Student: This site on an exosome protein from a Nitrososphaeria archaeon mixes exposed strands and greasy side chains with charges of both signs. How can a minibinder cover the hydrophobic parts while satisfying the polar groups around them?

The target is MLIPSLLYVLLDMRVDKMFIQVLCHATEDEDKVMKAVENVVGLDRMSRMRIISQVLKGYYGDPVTMIRFEVLDPETSTQIIREVFSKLSEYEKHDIAENCIERGRHGGRIYIRLDKQAAYNRILRLSDKDPIRIEVSVRGDIDKLIDILNIQGGGDTM

The starting binder, 93 residues long, is MKKPLFTEEERERILEELREVLKRDEFRNGGLVFIKYMGETYVEELSDESLERIADRVIKALLEGASIVEVEIEAPRGKSKVLRYDFEKFERR

Computed backbone of the complex, before any changes:
């Protein structure tokens, strides 16, 4: 069953913006790394992002390209995070809720780190090792947003 | 052959500083480490596994003649910690 948009503006909470960052090592195909990110965010949404690349060096002096993606609008950011949560396991969503939230006075941030290789194969899985890094800025009640994402995104044990 | 500029004590000091950064709340969610010297920038992920490589890169940079090696550790929240390793500082120890 397809769940409709999660825009709960009436609840005084919203995704504000999103940054995505990934490294492309010298031994990796940049097209495959870009495809991994595309599989996370969606082709149409990726075309609406600002993409910034910078070539750095890895441990052995080999080139490492750092690629950053800025999500241009809050609606797109909301759609992406909702879809990401819908594809993560209950354990992984719980792990995010417990360990990956920065809380501030008027909202906070959600940090999601996805396995780059799994994403290339259209599987979303949390990983701390050379991940696709997603940082989501949230205004309002971040705990309520997390609860909603967990219910709509993958609490389908029905 | 000239004397080595660095001892195991210097390497352990660098490792200890990196471990202390890793313990801070702002870096608990990981981060990127940029090691800058002589116009080059090296990048690592901040983790228990990378600390040795970061320390090794600093030592290599100083041995290659860098006057200053800057280690910038970027937290996911935009805050950063900058560690500076000065060649003259090592010589005066």
């Amino acid at each position: 069953m397809l769940i409709p948009s999660l825009l709960y503006v009436l609840l005084d909470m919203r995704v504000d913006k999103m940054f995505i960052q990934v490294l492309c090592h010298a031994t990796e195909d940049e097209d495959k790394v870009m495809k991994a990110v595309e599989n996370v965010v969606g082709l149409d949404r990726m075309s609406r992002m600002r993409i910034i690349s910078q070539v750095l060096k890895g441990y052995y002096g080999d080139p490492v390209t750092m690629i950053r993606f800025e999500v241009l609008d809050p609606e797109t950011s909301t759609q992406i995070i909702r879809e990401v949560f819908s594809k993560l396991s209950e354990y992984e969503k719980h792990d995010i809720a417990e360990n990956c939230i920065e809380r501030g006075r008027h909202g906070g941030r959600i940090y999601i780190r996805l396995d780059k290789q799994a994403a290339y194969n259209r599987i979303l899985r949390l990983s701390d090792k050379d991940p696709i890094r997603i940082e989501v800025s949230v205004r309002g009640d971040i705990d309520k947003l997390i609860d909603i994402l967990n219910i709509q995104g993958g609490g389908d044990t029905m | 052959m000239k004397k080595p500029l660095f001892t195991e004590e210097e390497r352990e000091r660098i490792l200890e500083e990196l471990r202390e950064v890793l313990k801070r709340d702002e870096f608990r969610n990981g981060g990127l480490v940029f090691i800058k010297y002589m116009g080059e920038t090296y990048v690592e992920e901040l983790s228990d596994e990378s600390l040795e490589r970061i320390a090794d890169r600093v030592i290599k940079a100083l041995l290659e003649g860098a006057s200053i090696v800057e280690v910038e550790i970027e937290a996911p929240r935009g805050k950063s910690k900058v560690l500076r390793y000065d060649f003259e500082k090592f010589e005066r120890r």

Tutor: We can follow that through mutations in the binder, each compared with the baseline, the best design so far. Every structure and binding outcome here is predicted, with nothing measured.

Student: What does p.Arg77Asn do?

Tutor: Predicted binding is essentially unchanged, so the baseline stays. This loop arginine lies against target Glu102 and Tyr111. Asparagine gives up Glu102 but still touches Tyr111 and adds a backbone hydrogen bond to it, which may compensate.

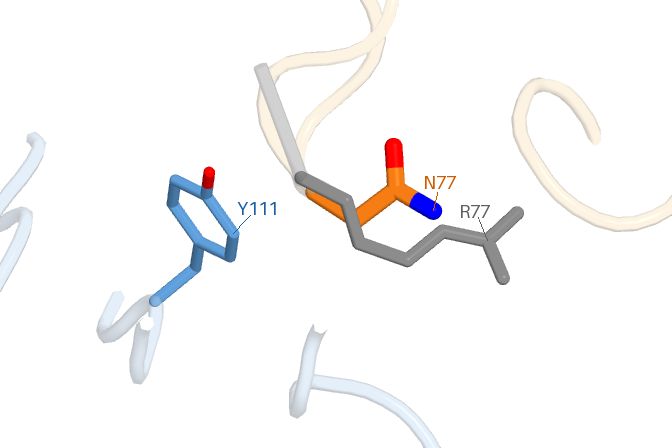
p.Arg77Asn near target Tyr111, with the old binder overlaid on the new pose, the old side chain gray, the new orange and target residues blue. The close-ups each come from a single predicted structure, whose polar contacts are dashed; the text goes by what most predictions agree on, which may be fewer bonds.

Student: And p.Glu74Gln, in the third strand?

Tutor: Predicted binding is improved, and this becomes the baseline. Glutamate only grazes target Gln21, whereas glutamine hydrogen-bonds to it and rests against target Arg133. The amide can donate as well as accept hydrogen bonds, which may suit this spot. Nearby, binder Ala75 gains a backbone hydrogen bond to Arg133, and binder Arg77 reaches target Asp95 and Cys100.

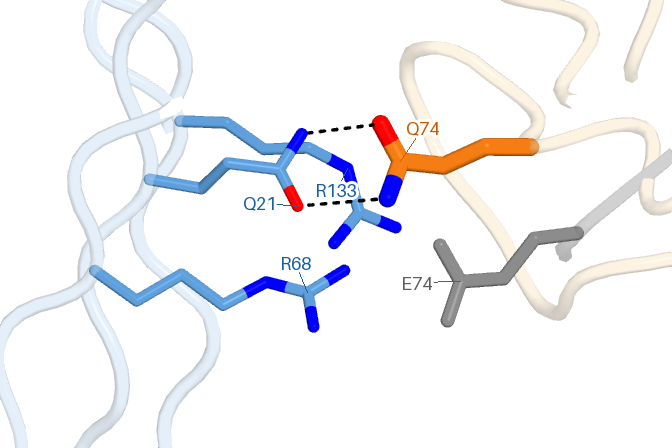
p.Glu74Gln with target Gln21, Arg68 and Arg133.

Student: How does p.Arg77Leu fare?

Tutor: It is expected to be a weaker binder. Arginine now forms salt bridges with target Asp95 and Asp128, which leucine cannot make. Leucine settles on target Tyr111, the pose shifts, and binder Gln74 and Ala75 lose their contacts with target Arg133.

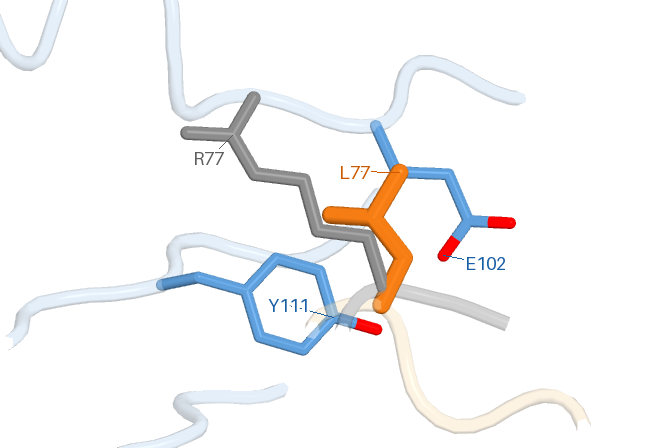
p.Arg77Leu with target Glu102 and Tyr111, the old binder overlaid on the new pose.

Student: What about p.Glu40Ser, in the second strand?

Tutor: Predicted binding is about the same, and serine is not kept. A hydrogen bond to target Lys57 replaces the salt bridge to it, so a small polar partner seems sufficient.

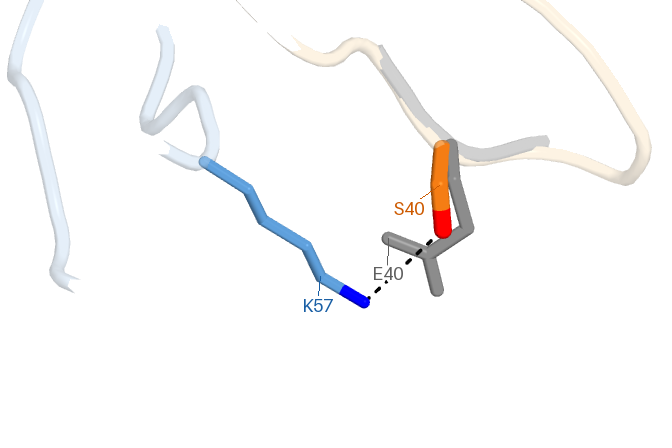
p.Glu40Ser beside target Lys57.

Student: And p.Val43Trp, along that strand?

Tutor: That reduces predicted binding. Valine sits on target Leu56 and Val64, and its backbone hydrogen-bonds to that of target Lys57. Tryptophan retains these contacts and adds target His25 and Gly58, but binder Glu44 leaves target Tyr59. The large ring may disturb the fit of its neighbours.

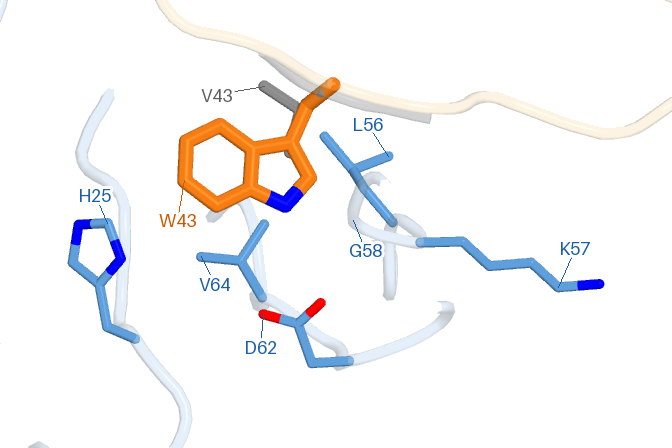
p.Val43Trp among target His25, Leu56, Lys57, Gly58, Asp62 and Val64.

Student: What happens with p.Gln74Tyr?

Tutor: Predicted binding is greatly reduced, and no reliable complex emerges. Glutamine fits against target Gln21 and Arg133. A rigid ring may be unable to copy that geometry, though its contacts cannot be judged.

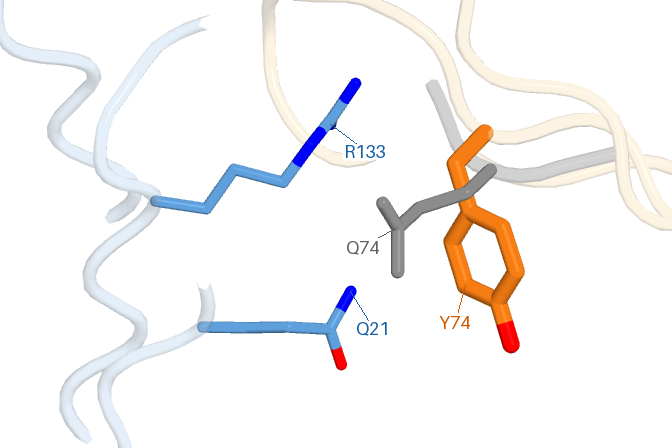
p.Gln74Tyr with target Gln21 and Arg133.

Student: And p.Thr41Asp?

Tutor: This variant is expected to be a much weaker binder, with no trustworthy placement. Threonine touches target Leu56 while its backbone pairs with target Lys57. Aspartate favors strands less and would bring a charge against leucine, and either could be costly.

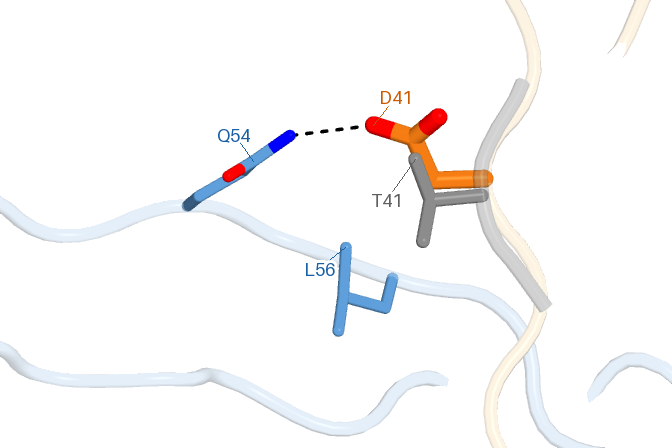
p.Thr41Asp near target Gln54 and Leu56.

Student: How about p.Val43Tyr?

Tutor: Predicted binding is reduced. Tyrosine preserves valine's contacts, touches target Gly58 and hydrogen-bonds to target Asp62. However, binder Glu44 again loses target Tyr59, and binder Ala75 loses its bond to target Arg133. Both aromatic replacements add contacts yet fare worse, suggesting that compactness matters here.

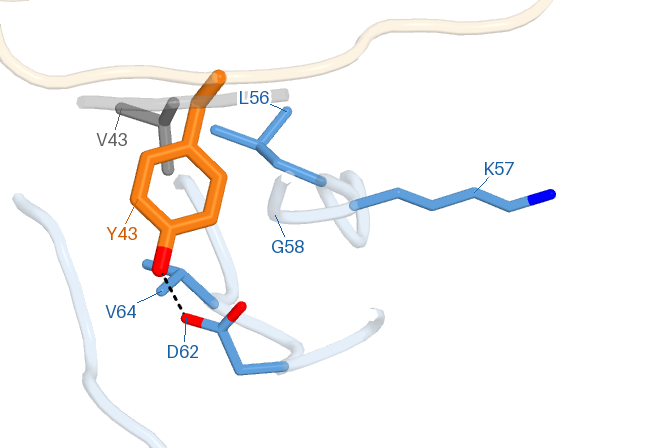
p.Val43Tyr among target Leu56, Lys57, Gly58, Asp62 and Val64.

Student: What does p.Tyr42Asp give?

Tutor: Predicted binding is sharply reduced, leaving the pose uncertain. Tyrosine lies along target Lys57, whose long hydrocarbon stem suits a ring. Aspartate offers an opposite charge, but it probably sacrifices that packing and may destabilize the strand.

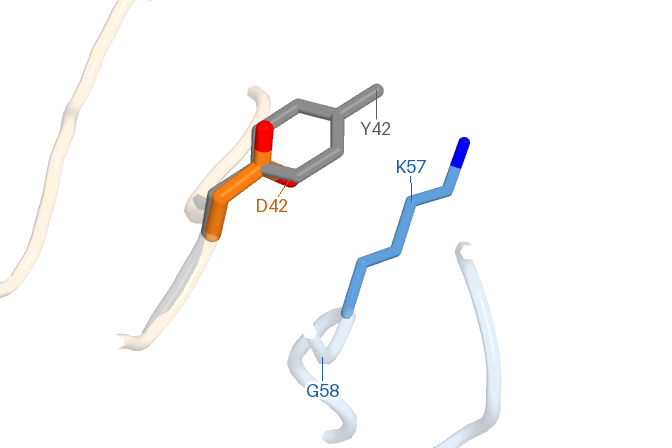
p.Tyr42Asp overlaid on the earlier pose, with target Lys57 and Gly58.

Student: And p.Glu40Trp?

Tutor: A far weaker binder is expected, with no dependable docking. Tryptophan removes the salt bridge to target Lys57. Since serine is tolerated, lost charge alone is an unlikely cause, and bulk or reduced polarity is more plausible.

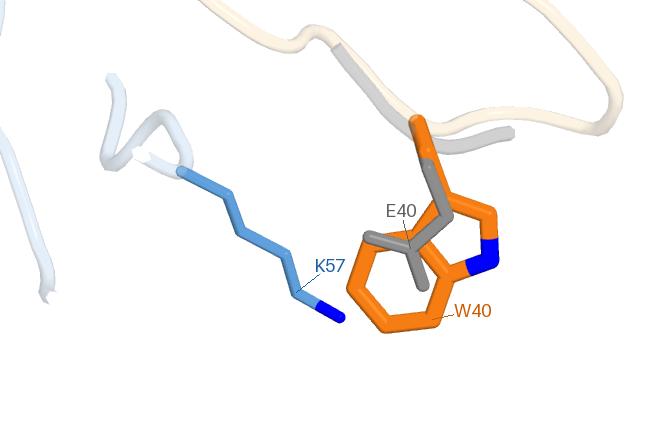
p.Glu40Trp overlaid on the earlier pose, beside target Lys57.

Student: What about p.Pro76Asp, in the loop?

Tutor: Predicted binding is roughly unchanged, so proline stays. Proline touches target Asp128 and makes a backbone hydrogen bond to target Arg113. Aspartate forms salt bridges with target Arg113 and Arg133, but losses elsewhere may cancel them, including binder Leu32 on target Leu23 and binder Gln74 on Arg133.

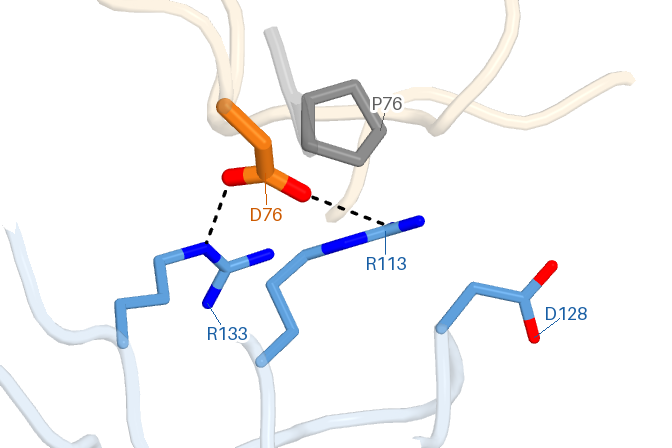
p.Pro76Asp with target Arg113, Asp128 and Arg133.

Student: And p.Gly78Ser?

Tutor: It leaves predicted binding much as it is and is not adopted. Both residues reach target Arg133 through a backbone hydrogen bond, which needs no particular side chain. Binder Pro76 loses its bond to target Arg113 at little apparent cost.

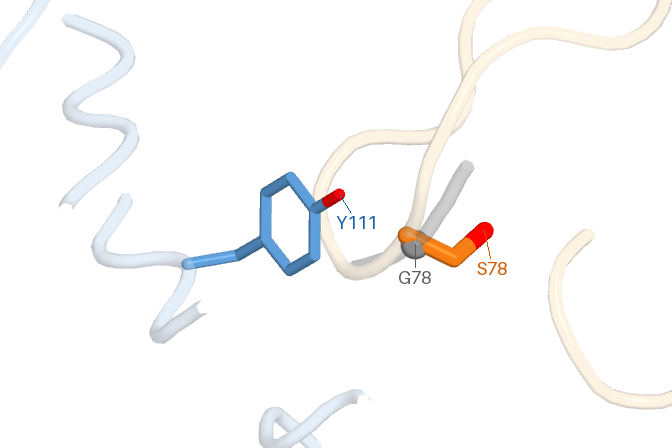
p.Gly78Ser near target Tyr111.

Student: How does p.Gly31Ala turn out?

Tutor: Predicted binding is greatly improved, making this the new baseline. Neither residue touches the target consistently, and binder Pro76 and Arg77 lose bonds to target Arg113 and Asp128, respectively. The contacts do not explain the gain. Alanine restricts the backbone more than glycine, so it may steady this loop.

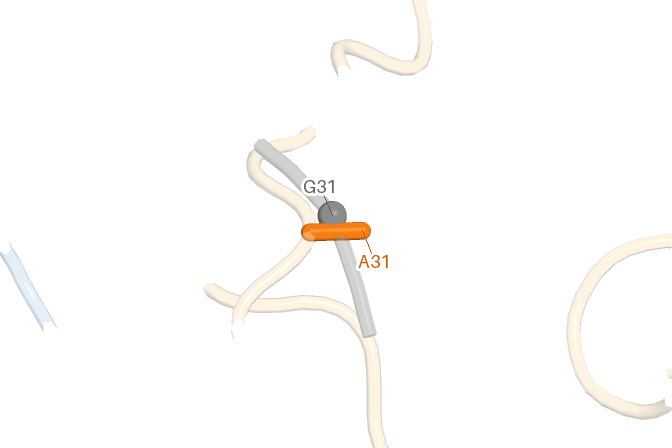
p.Gly31Ala, with no target residue close enough to show.

Student: What does p.Arg77Ser do?

Tutor: It greatly reduces predicted binding. Arginine here lies against target Cys100 and Arg113, despite sharing the latter's charge. Serine instead meets target Phe19 and Glu135, while binder Gln74 loses target Gln21 and Arg133. Arginine's reach may help position this loop once Gln74 is present. The harmless asparagine swap comes from a baseline without that glutamine.

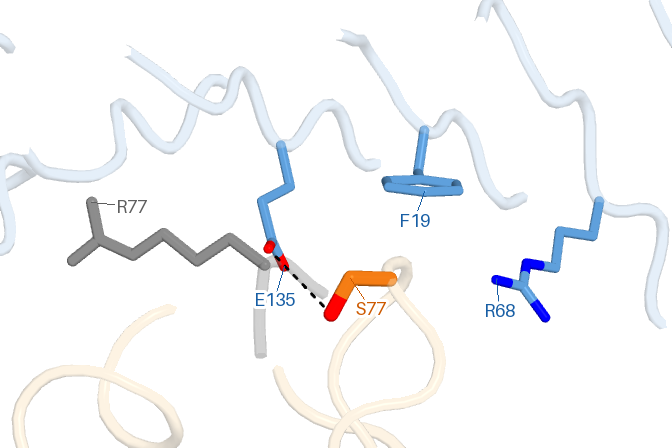
p.Arg77Ser with target Phe19, Arg68 and Glu135, the old binder overlaid on the new pose.

Student: And p.Lys79Leu?

Tutor: This is expected to be a weaker binder. Lysine lies against target Glu102 and forms a salt bridge with it, while leucine finds no lasting partner. Binder Arg77 regains its bridge to target Asp128, but that apparently falls short of compensating.

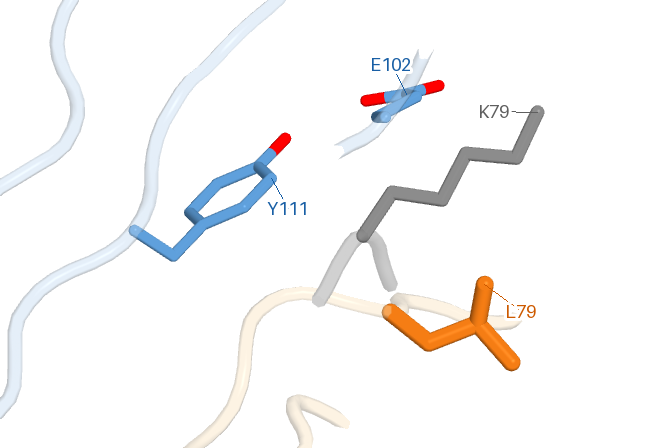
p.Lys79Leu near target Glu102 and Tyr111.

Student: What about p.Ile59Glu, in the second helix?

Tutor: A stronger binder is expected, and it becomes the baseline. Neither side chain has a steady target contact, so the effect is probably indirect. Binder Asp56 gains a hydrogen bond to target Tyr59, and binder Asn29 and Glu45 gain bonds to target Arg113 and Asp130, respectively. Other contacts disappear, including the salt bridge from Glu45 to target Lys129, so the cause remains uncertain.

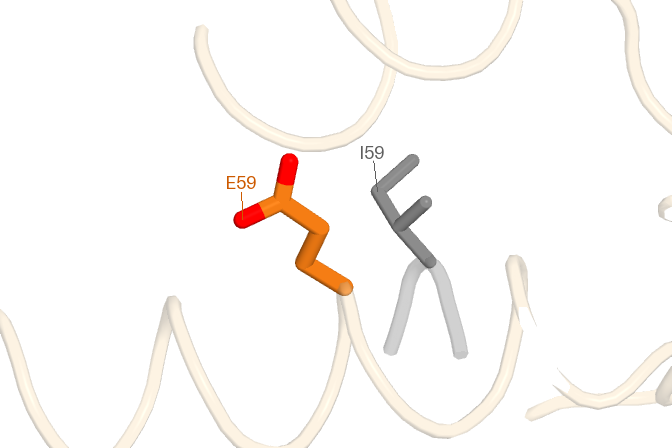
p.Ile59Glu, with no target residue close enough to show.

Student: And p.Gln74Asp?

Tutor: Predicted binding is reduced. Aspartate holds neither target Gln21 nor Arg133, and binder Ala75 and Pro76 lose their backbone bonds to that arginine. With glutamate and tyrosine also inferior, the position seems to favor a long, flexible, neutral amide.

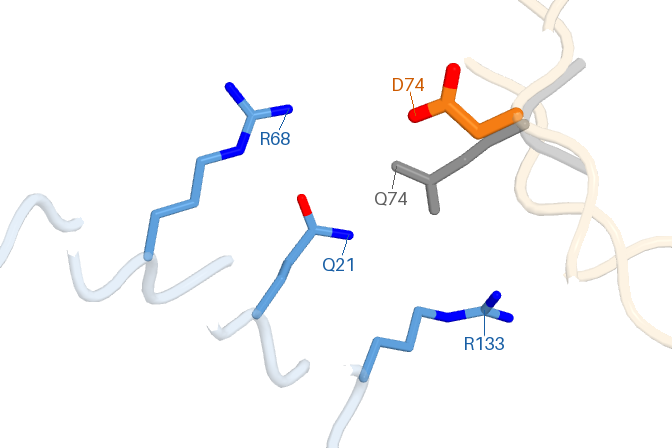
p.Gln74Asp with target Gln21, Arg68 and Arg133.

Student: Which design comes out best overall?

Tutor: The one carrying p.Gly31Ala/p.Ile59Glu/p.Glu74Gln. It is expected to be a much stronger binder than the start, and its interface is confidently predicted.

Its sequence is MKKPLFTEEERERILEELREVLKRDEFRNGALVFIKYMGETYVEELSDESLERIADRVEKALLEGASIVEVEIQAPRGKSKVLRYDFEKFERR

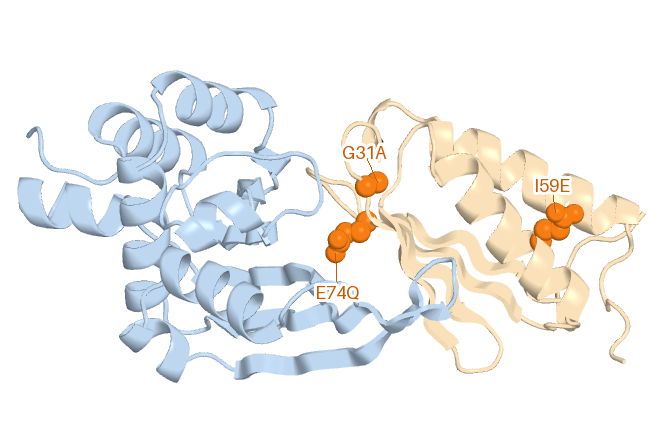
The final complex, with the target pale blue, the binder pale orange and the changed side chains as orange spheres.

Student: So what does this target want from a binder?

Tutor: The predictions favor a strand that pairs with the backbone of target Lys57. On the binder, that means a small polar or acidic residue at 40, strand-friendly Thr41, aromatic Tyr42 and compact Val43. Binder Leu32 and Phe34 extend the hydrophobic cover over target Leu23, Leu56 and Met66, while the second helix supplies polar partners for target Tyr59.

Elsewhere, they favor binder Gln74 against target Gln21 and Arg133, long Arg77 reaching target Cys100 and Asp128, and positive Lys79 near target Glu102. Binder Ala31 and Glu59 appear to help without steady contact.

They disfavor tryptophan at binder position 40, aromatic rings at 43 or 74, aspartate at 41, 42 or 74, leucine at 77 or 79, and serine at 77. An added contact seems worthwhile only when the surrounding fit survives.